A methionine in a loop marks this site on the DUF1905 domain-containing protein from Paucilactobacillus nenjiangensis, with hydrophobic strands and several lysines nearby. The binder is an antibody Fv, numbered sequentially along each chain. All structures and binding outcomes here are computed, not measured.

Target: MESKHFTYDTKIQQSEIGKGGAFVIFPFNIKAMFDKGRVKVNAKFDGVSYSGSVVNMGLKDNDGNVCYILGITKAIRKEIQKEIGDNVNVEVDVIP

Starting design: VH: EVQLLESGGGLVQPGGSLRLSCAASGFTDDDYVLSWVRQAPGKGLEWVSAITDITGRTYYADSVKGRFTISRDNSKNTLYLQMNSLRAEDTAVYYCARRDVFQSPGDGLWGRGTLVTVSS VL: QSVLTQPPSVSAAPGQKVTISCSGSSSNIKSGYFSWYQQLPGTAPKLLIYDDDDRPSGIPDRFSGSKSGTSATLGITGLQTGDEADYYCGTAGDNFAKLVFGGGTKLTVL

Backbone model:
Amino acid sequence: MESKHFTYDTKIQQSEIGKGGAFVIFPFNIKAMFDKGRVKVNAKFDGVSYSGSVVNMGLKDNDGNVCYILGITKAIRKEIQKEIGDNVNVEVDVIP
Amino acid sequence: EVQLLESGGGLVQPGGSLRLSCAASGFTDDDYVLSWVRQAPGKGLEWVSAITDITGRTYYADSVKGRFTISRDNSKNTLYLQMNSLRAEDTAVYYCARRDVFQSPGDGLWGRGTLVTVSS
Amino acid sequence: QSVLTQPPSVSAAPGQKVTISCSGSSSNIKSGYFSWYQQLPGTAPKLLIYDDDDRPSGIPDRFSGSKSGTSATLGITGLQTGDEADYYCGTAGDNFAKLVFGGGTKLTVL
């Protein structure tokens, strides 16, 4: 089973509703690569570790393509001292 | 301790309306999918509706589309299901449920349910 | 009728092992993740297994899950009379916001 590793910079985005949730875009097509709409990952945000999932939650780009997303918790945002709209370095390792 | 508590069930005539509420406590500021799932007497579970924190979009089972509206009051951390044009087939216990969007392990948290009876 | 098929009932003696199957067509459940729920008589459903084979905290390891293609299996070992319940599989499709349930399986412990 092959692992996939990704690293990129992106902006922290705000969830539409809820109590202040945030996410980043995962700009790779996990459906094409893994035949799944959700994959478990280990990630780092500016080097801070995170365990969670990259997911299709119905977000679409302007062309109608699925935007996959990964959450970034308030605790992590506080630790890396970043807010909505800031750039963050993201490392992702997909868990087979 | 995290809890979901449903209310608003009762007896209603066909064609009538009810609004169900689900009060949530102990939730973090993370993103969730909040759902209604129903169970007719002696039958299995049926997903009814969901709303996601990420997009605010709503999703409905075909059997309720156009009649039911899910919504969330973020300030009170309350989920609602507005049920209009009720039919006998809508008779069920309605459960409120939560799933985490991103983190593992995901919690499948369920409320106790509230009974809706649609009968003349 | 459910797009996920479960046997309507299974039974086994205390201390034994039982498996409960859950199947769907690949055209209906592409790349879904399976979950399992226990519903004890008169109670709300409770999550037993998520992401095909993971257990939430507090669920004993005698409950296990597995998946092959578009079919999932719940295994219960060391059966206890308290395990008598209805068991439902569920799956989330490509859009994780949506969920489909199986028809349920009644487990009787004899």

Each variant is built on the best design so far, the working design, and compared with it.

## Variant 1

Is heavy-chain R57L with light-chain D54E + F96V harmful or helpful? Helpful, the prediction says, and this becomes the working design.

Heavy-chain L57 trades a hydrogen bond to target G58 for packing against G58 and L59. Light-chain V96 keeps the phenylalanine's contacts with target R38, V55, N56 and M57, so a ring seems unnecessary there. Light-chain E54 loses the salt bridge to target K40. No mutation can take sole credit.

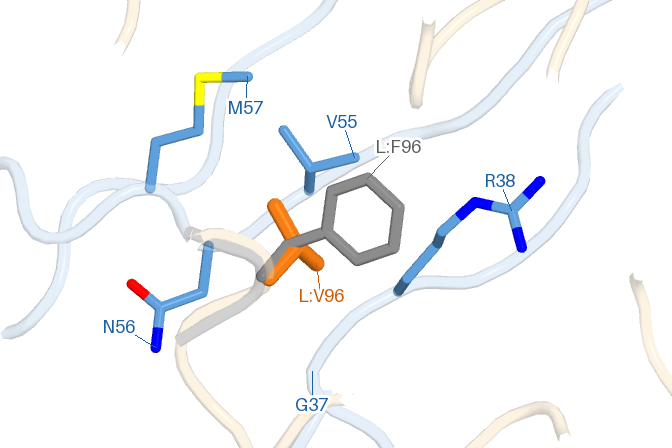
Light-chain F96V near target R38, V55 and M57, with the old side chain gray, the new one orange and target residues blue. Only one of the repeated predictions is pictured each time, with dashes for its possible hydrogen bonds; some don't hold up in repeat predictions, and the text doesn't count them.

## Variant 2

How does binding shift, if at all, with heavy-chain I54Q + Q103W and light-chain K30R + D94N? It is predicted to shift downward.

Light-chain N94, being neutral, gives up the salt bridge to target K31, though R30 forms one with target D35. Heavy-chain Q54 leaves target M57 and brings a polar group against F23 and I69. Heavy-chain W103 abandons target Y50 and S51 for T73.

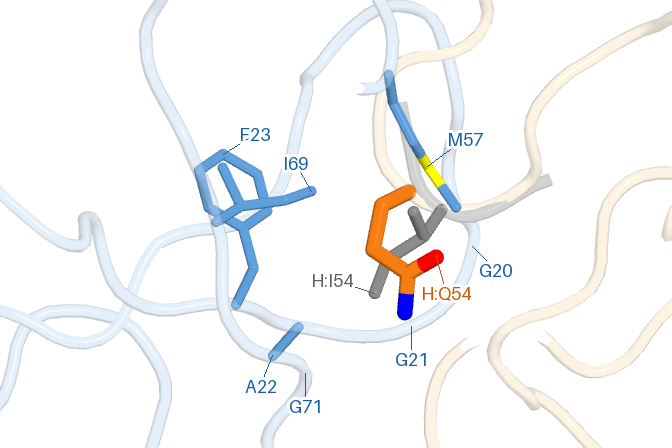
Heavy-chain I54Q near target F23, M57 and I69.

## Variant 3

Rate heavy-chain V33F + T55S + F102L: helps, hurts, or neutral? It hurts predicted binding badly.

In CDR-H3, F102 lies against target V55, M57, I69, L70 and G71. Leucine keeps only V55 and M57 of these, suggesting that it cannot cover the patch as a broad ring does. Heavy-chain S55 also loses a backbone hydrogen bond to target S15, while F33 gains packing on M57.

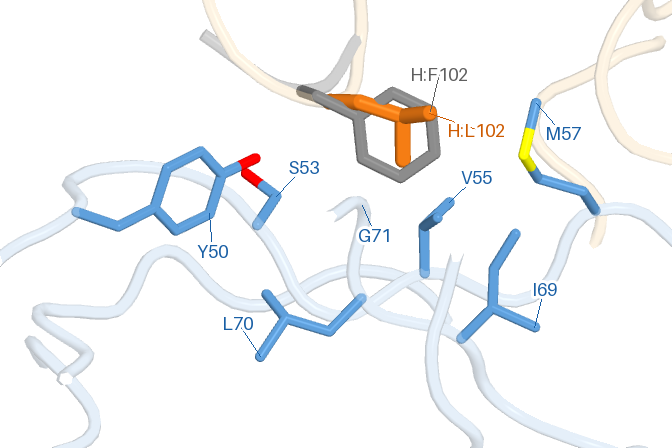
Heavy-chain F102L near target V55, M57, I69 and L70.

## Variant 4

Is light-chain K30R + Y33A harmful or helpful? Neither, by prediction, so the working design stands.

R30 gains a salt bridge to target D35, while alanine gives up the tyrosine's packing on target K36 and R38. The two may cancel, or both may matter little.

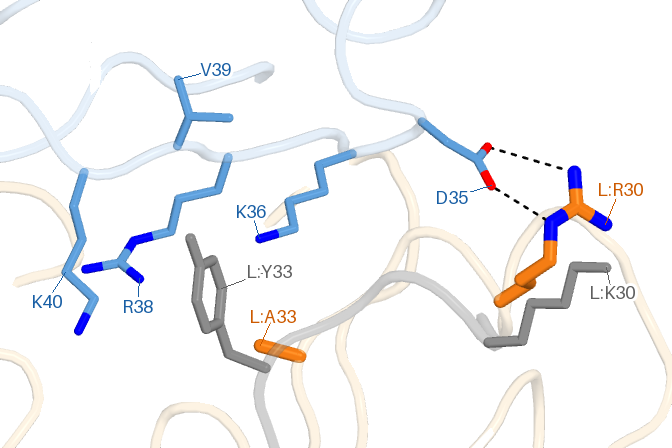
Light-chain Y33A and K30R near target D35, K36 and R38.

## Variant 5

Which way does binding move with heavy-chain F102V and light-chain N95S? Downward, as modelled.

Heavy-chain V102 retains the backbone hydrogen bond to target S53 but none of the ring's packing, so that bond alone seems insufficient. Light-chain S95 also loses its packing against target M57.

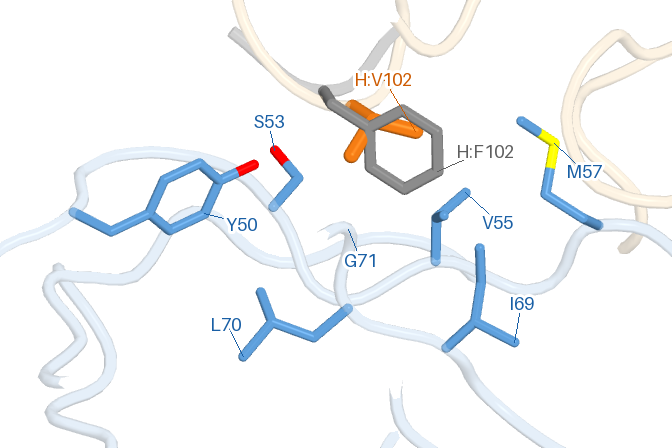
Heavy-chain F102V near target S53, V55 and I69.

## Variant 6

Does heavy-chain T52Y + D53G + G56K with light-chain N95D help, hurt, or do neither? It is predicted to hurt a great deal.

Heavy-chain Y52 still meets target M57, and K56 adds packing on target I17 and G20. However, light-chain D95 leaves M57, and its neighbour V96 loses both M57 and its backbone bond to target N56. The larger CDR-H2 residues or the new CDR-L3 charge may unsettle the fit around this loop.

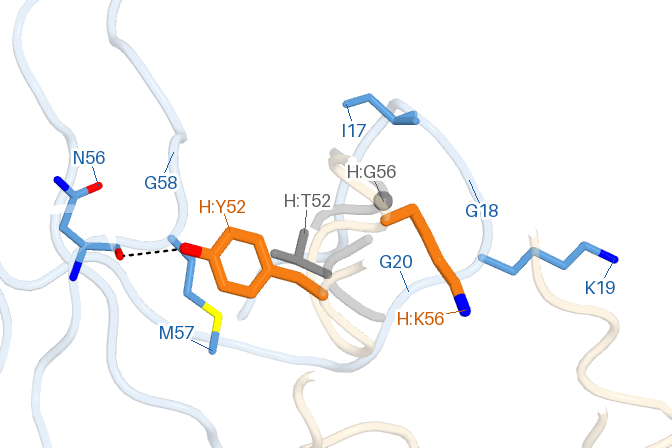
Heavy-chain G56K and T52Y near target I17, G20 and M57.

## Variant 7

Is heavy-chain G108D with light-chain G32Q harmful or helpful? Helpful, in the prediction, and both are carried forward.

Where glycine made no lasting contact, light-chain Q32 rests against target K36 and hydrogen-bonds to the backbone of G37. Nearby, light-chain S27 and S31 gain hydrogen bonds to target K31 and D35. Heavy-chain D108 stays clear of the target, so glutamine is the likelier contributor, though it is not tested alone.

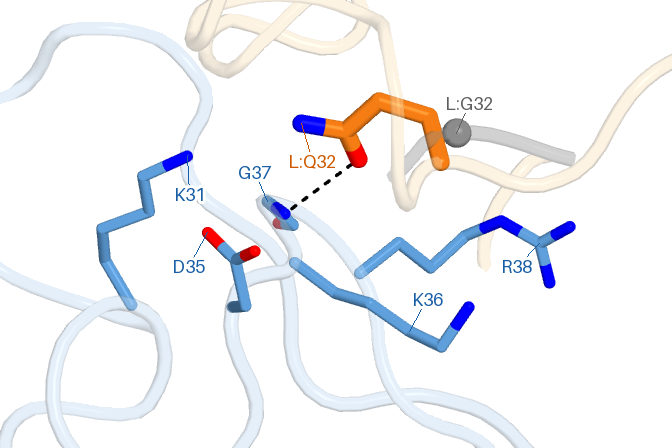
Light-chain G32Q near target K36 and G37.

## Variant 8

What happens to binding with heavy-chain V101T and light-chain S27L + S31A + D94G? It is expected to fall.

Light-chain G94 cannot pair with target K31, L27 loses its hydrogen bond to that lysine, and A31 loses those to target D35 and K36. Stripping these polar contacts probably explains the drop. Heavy-chain T101, like valine, only grazes the target.

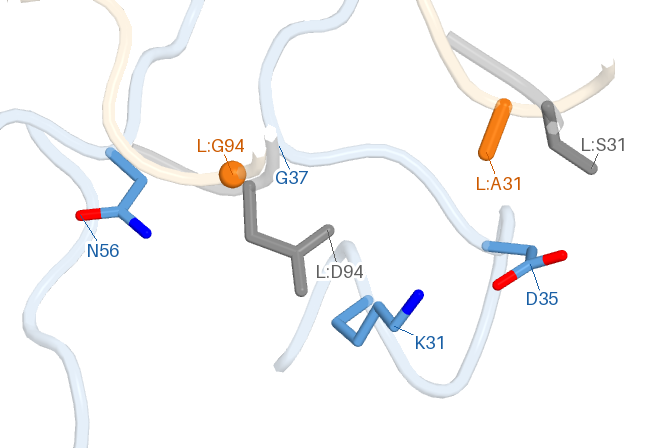
Light-chain D94G and S31A near target K31, D35 and N56.

## Variant 9

Rate heavy-chain T52R + F102L with light-chain K30D + Y33F: helps, hurts, or neutral? Hurts, with a large predicted loss.

Heavy-chain L102 again covers only part of the hydrophobic patch, and R52 swaps packing on target M57 for backbone hydrogen bonds. Light-chain D30 puts a negative charge beside target D35, which should repel it. Light-chain F33 keeps target R38 but loses K36 and K40.

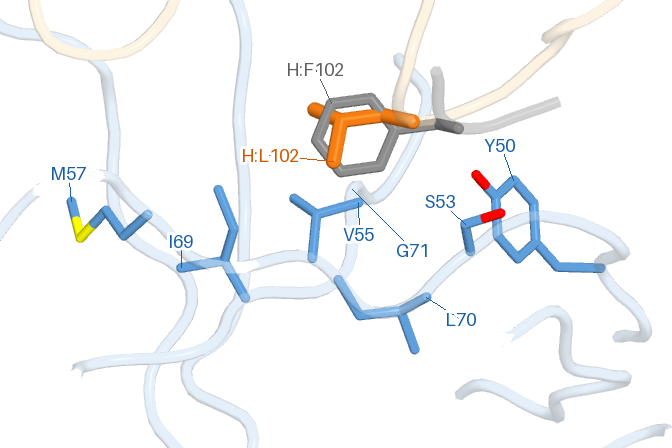
Heavy-chain F102L near target V55, M57, I69 and L70.

## Variant 10

Is heavy-chain V101H with light-chain D94R harmful or helpful? Very harmful, by prediction.

Light-chain R94 finds a salt bridge with target D35, but sets a positive charge against K31, the aspartate's former partner. Asparagine and glycine here also accompany losses, which suggests that the negative charge matters. Heavy-chain H101 makes only glancing contact.

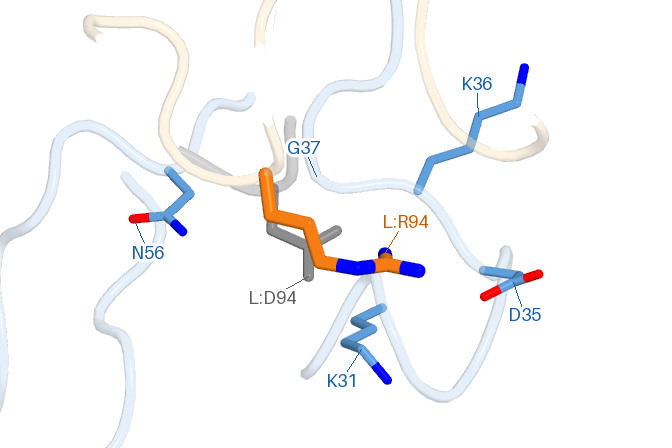
Light-chain D94R near target K31 and D35.

## Variant 11

How does binding shift with light-chain Q32G + G93D + V96A? Sharply downward, as computed.

Returning to glycine removes Q32's contacts with target K36 and G37. A96 keeps the backbone bond to target N56 but appears too short to pack against R38, V55 and M57 as valine and phenylalanine do. D93 makes no lasting contact.

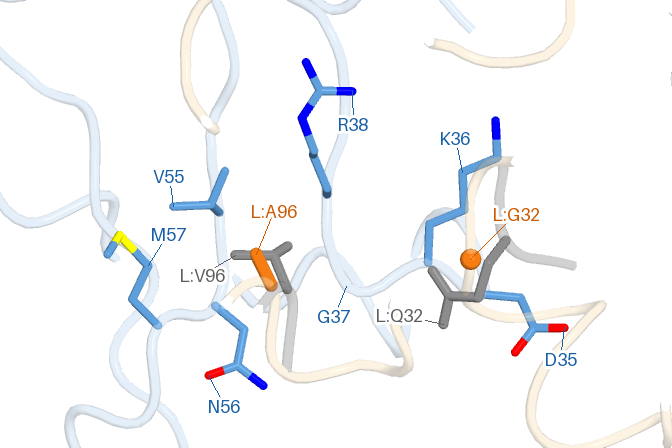
Light-chain V96A and Q32G near target K36, R38, V55 and M57.

## Variant 12

Does heavy-chain F102S with light-chain D51S + N95H help, hurt, or do neither? It hurts predicted binding severely.

Small, polar heavy-chain S102 loses both the hydrophobic patch and the backbone pairing with target S53. Light-chain S51 gives up the salt bridges to target R38 and K40, and H95 moves from target M57 to G58. Either serine could account for much of the loss.

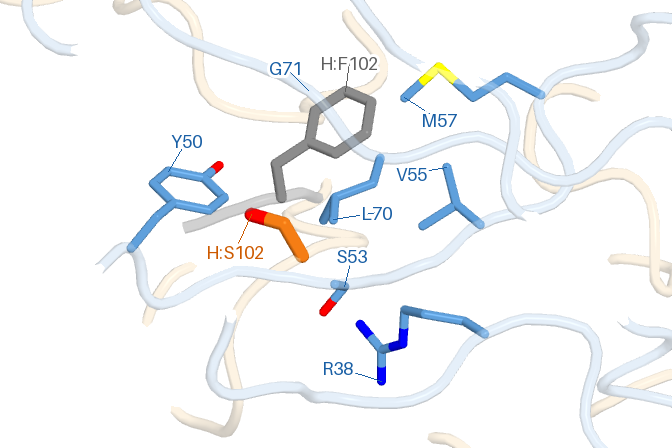
Heavy-chain F102S near target S53, V55 and M57.

## Variant 13

Is heavy-chain D30I with light-chain S27D + Q32E + D51Y harmful or helpful? Harmful, and the predicted loss is large.

Light-chain Y51 still touches target R38 and K40 but cannot balance their charge, which may outweigh the new salt bridge from E32 to target K36. Light-chain D27 loses target K31, and heavy-chain I30 loses target G20 and G21.

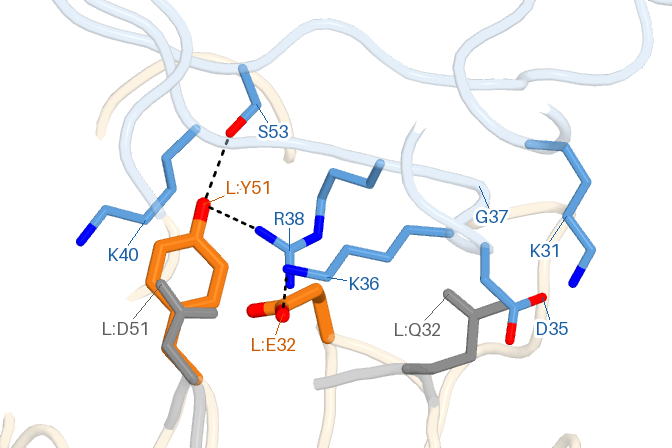
Light-chain Q32E and D51Y near target K36, R38 and K40.

## Variant 14

Where does binding go with heavy-chain D53M + T55N + V101P + P105D? Upward, in the prediction, making this the working design.

N55 exchanges a hydrogen bond to target S15 for one to the backbone of M57, and packs against L59. P101 settles on target M57 and makes a backbone hydrogen bond to R38, perhaps because proline stiffens CDR-H3 in a suitable shape. M53 and D105 only brush the target. The four share the credit.

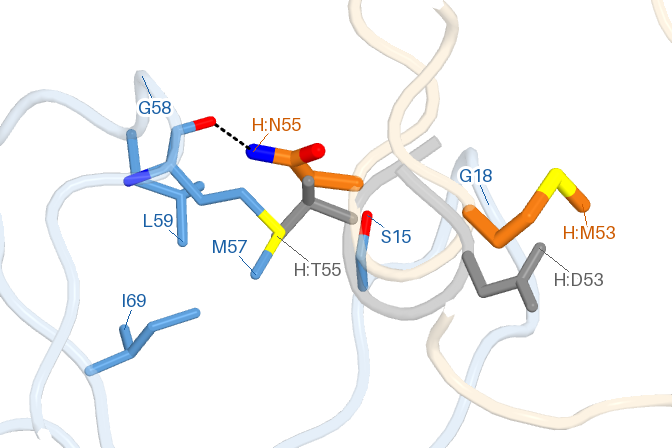
Heavy-chain T55N and D53M near target G18, M57 and L59.

## Variant 15

Rate heavy-chain D29L + Y59R: helps, hurts, or neutral? Neutral, as modelled, so neither is kept.

D29 only skims target G21, and Y59 only skims target M57 and G58. Their replacements make no lasting contact, so there was probably little to lose.

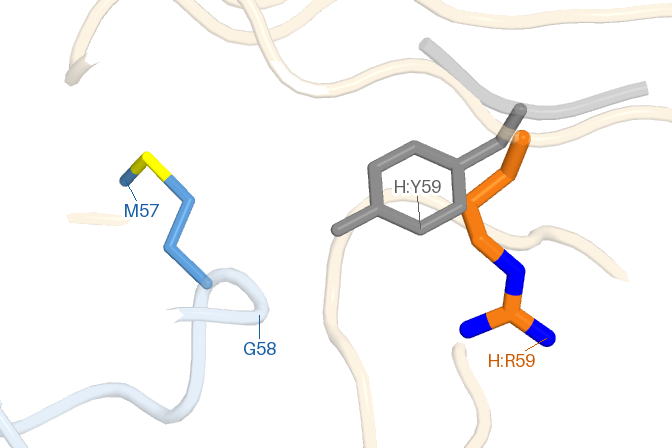
Heavy-chain Y59R near target M57 and G58.

## What the target wants

Variant 14 is the best overall, predicted to bind far better than the start, with a confidently modelled interface. It carries heavy-chain D53M + T55N + R57L + V101P + P105D + G108D and light-chain G32Q + D54E + F96V.

Final design: VH: EVQLLESGGGLVQPGGSLRLSCAASGFTDDDYVLSWVRQAPGKGLEWVSAITMINGLTYYADSVKGRFTISRDNSKNTLYLQMNSLRAEDTAVYYCARRDPFQSDGDDLWGRGTLVTVSS VL: QSVLTQPPSVSAAPGQKVTISCSGSSSNIKSQYFSWYQQLPGTAPKLLIYDDDERPSGIPDRFSGSKSGTSATLGITGLQTGDEADYYCGTAGDNVAKLVFGGGTKLTVL

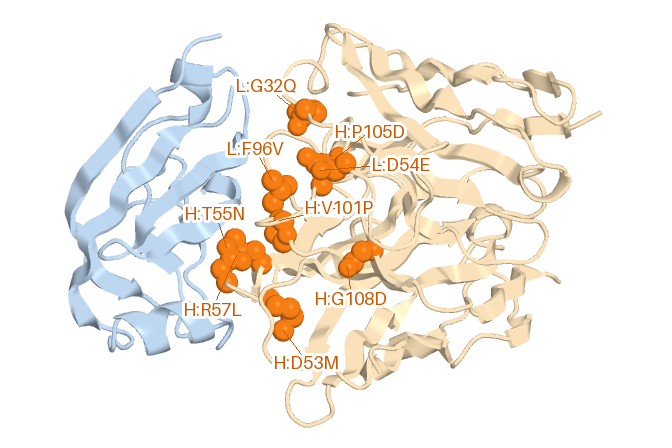
The final complex, with the target pale blue, the binder pale orange and side chains that differ from the start as orange spheres.

Because mutations always come in groups, each preference is an inference. The predictions favor a phenylalanine at heavy-chain 102 covering target V55, M57, I69, L70 and G71. They also favor enclosing target M57 with heavy-chain T52, I54, N55 and P101, plus a hydrophobic residue larger than alanine at light-chain 96.

For the target's basic residues, the predictions favor aspartates at light-chain 94, facing K31, and 51, facing R38 and K40. Glutamine is favored at light-chain 32, although its contacts do not persist in the final model.

They disfavor shrinking heavy-chain F102, putting bulky residues at heavy-chain 52, removing either aspartate, and placing like charges beside target K31 or D35. A new salt bridge elsewhere is not enough to rescue the variants that give up these central contacts.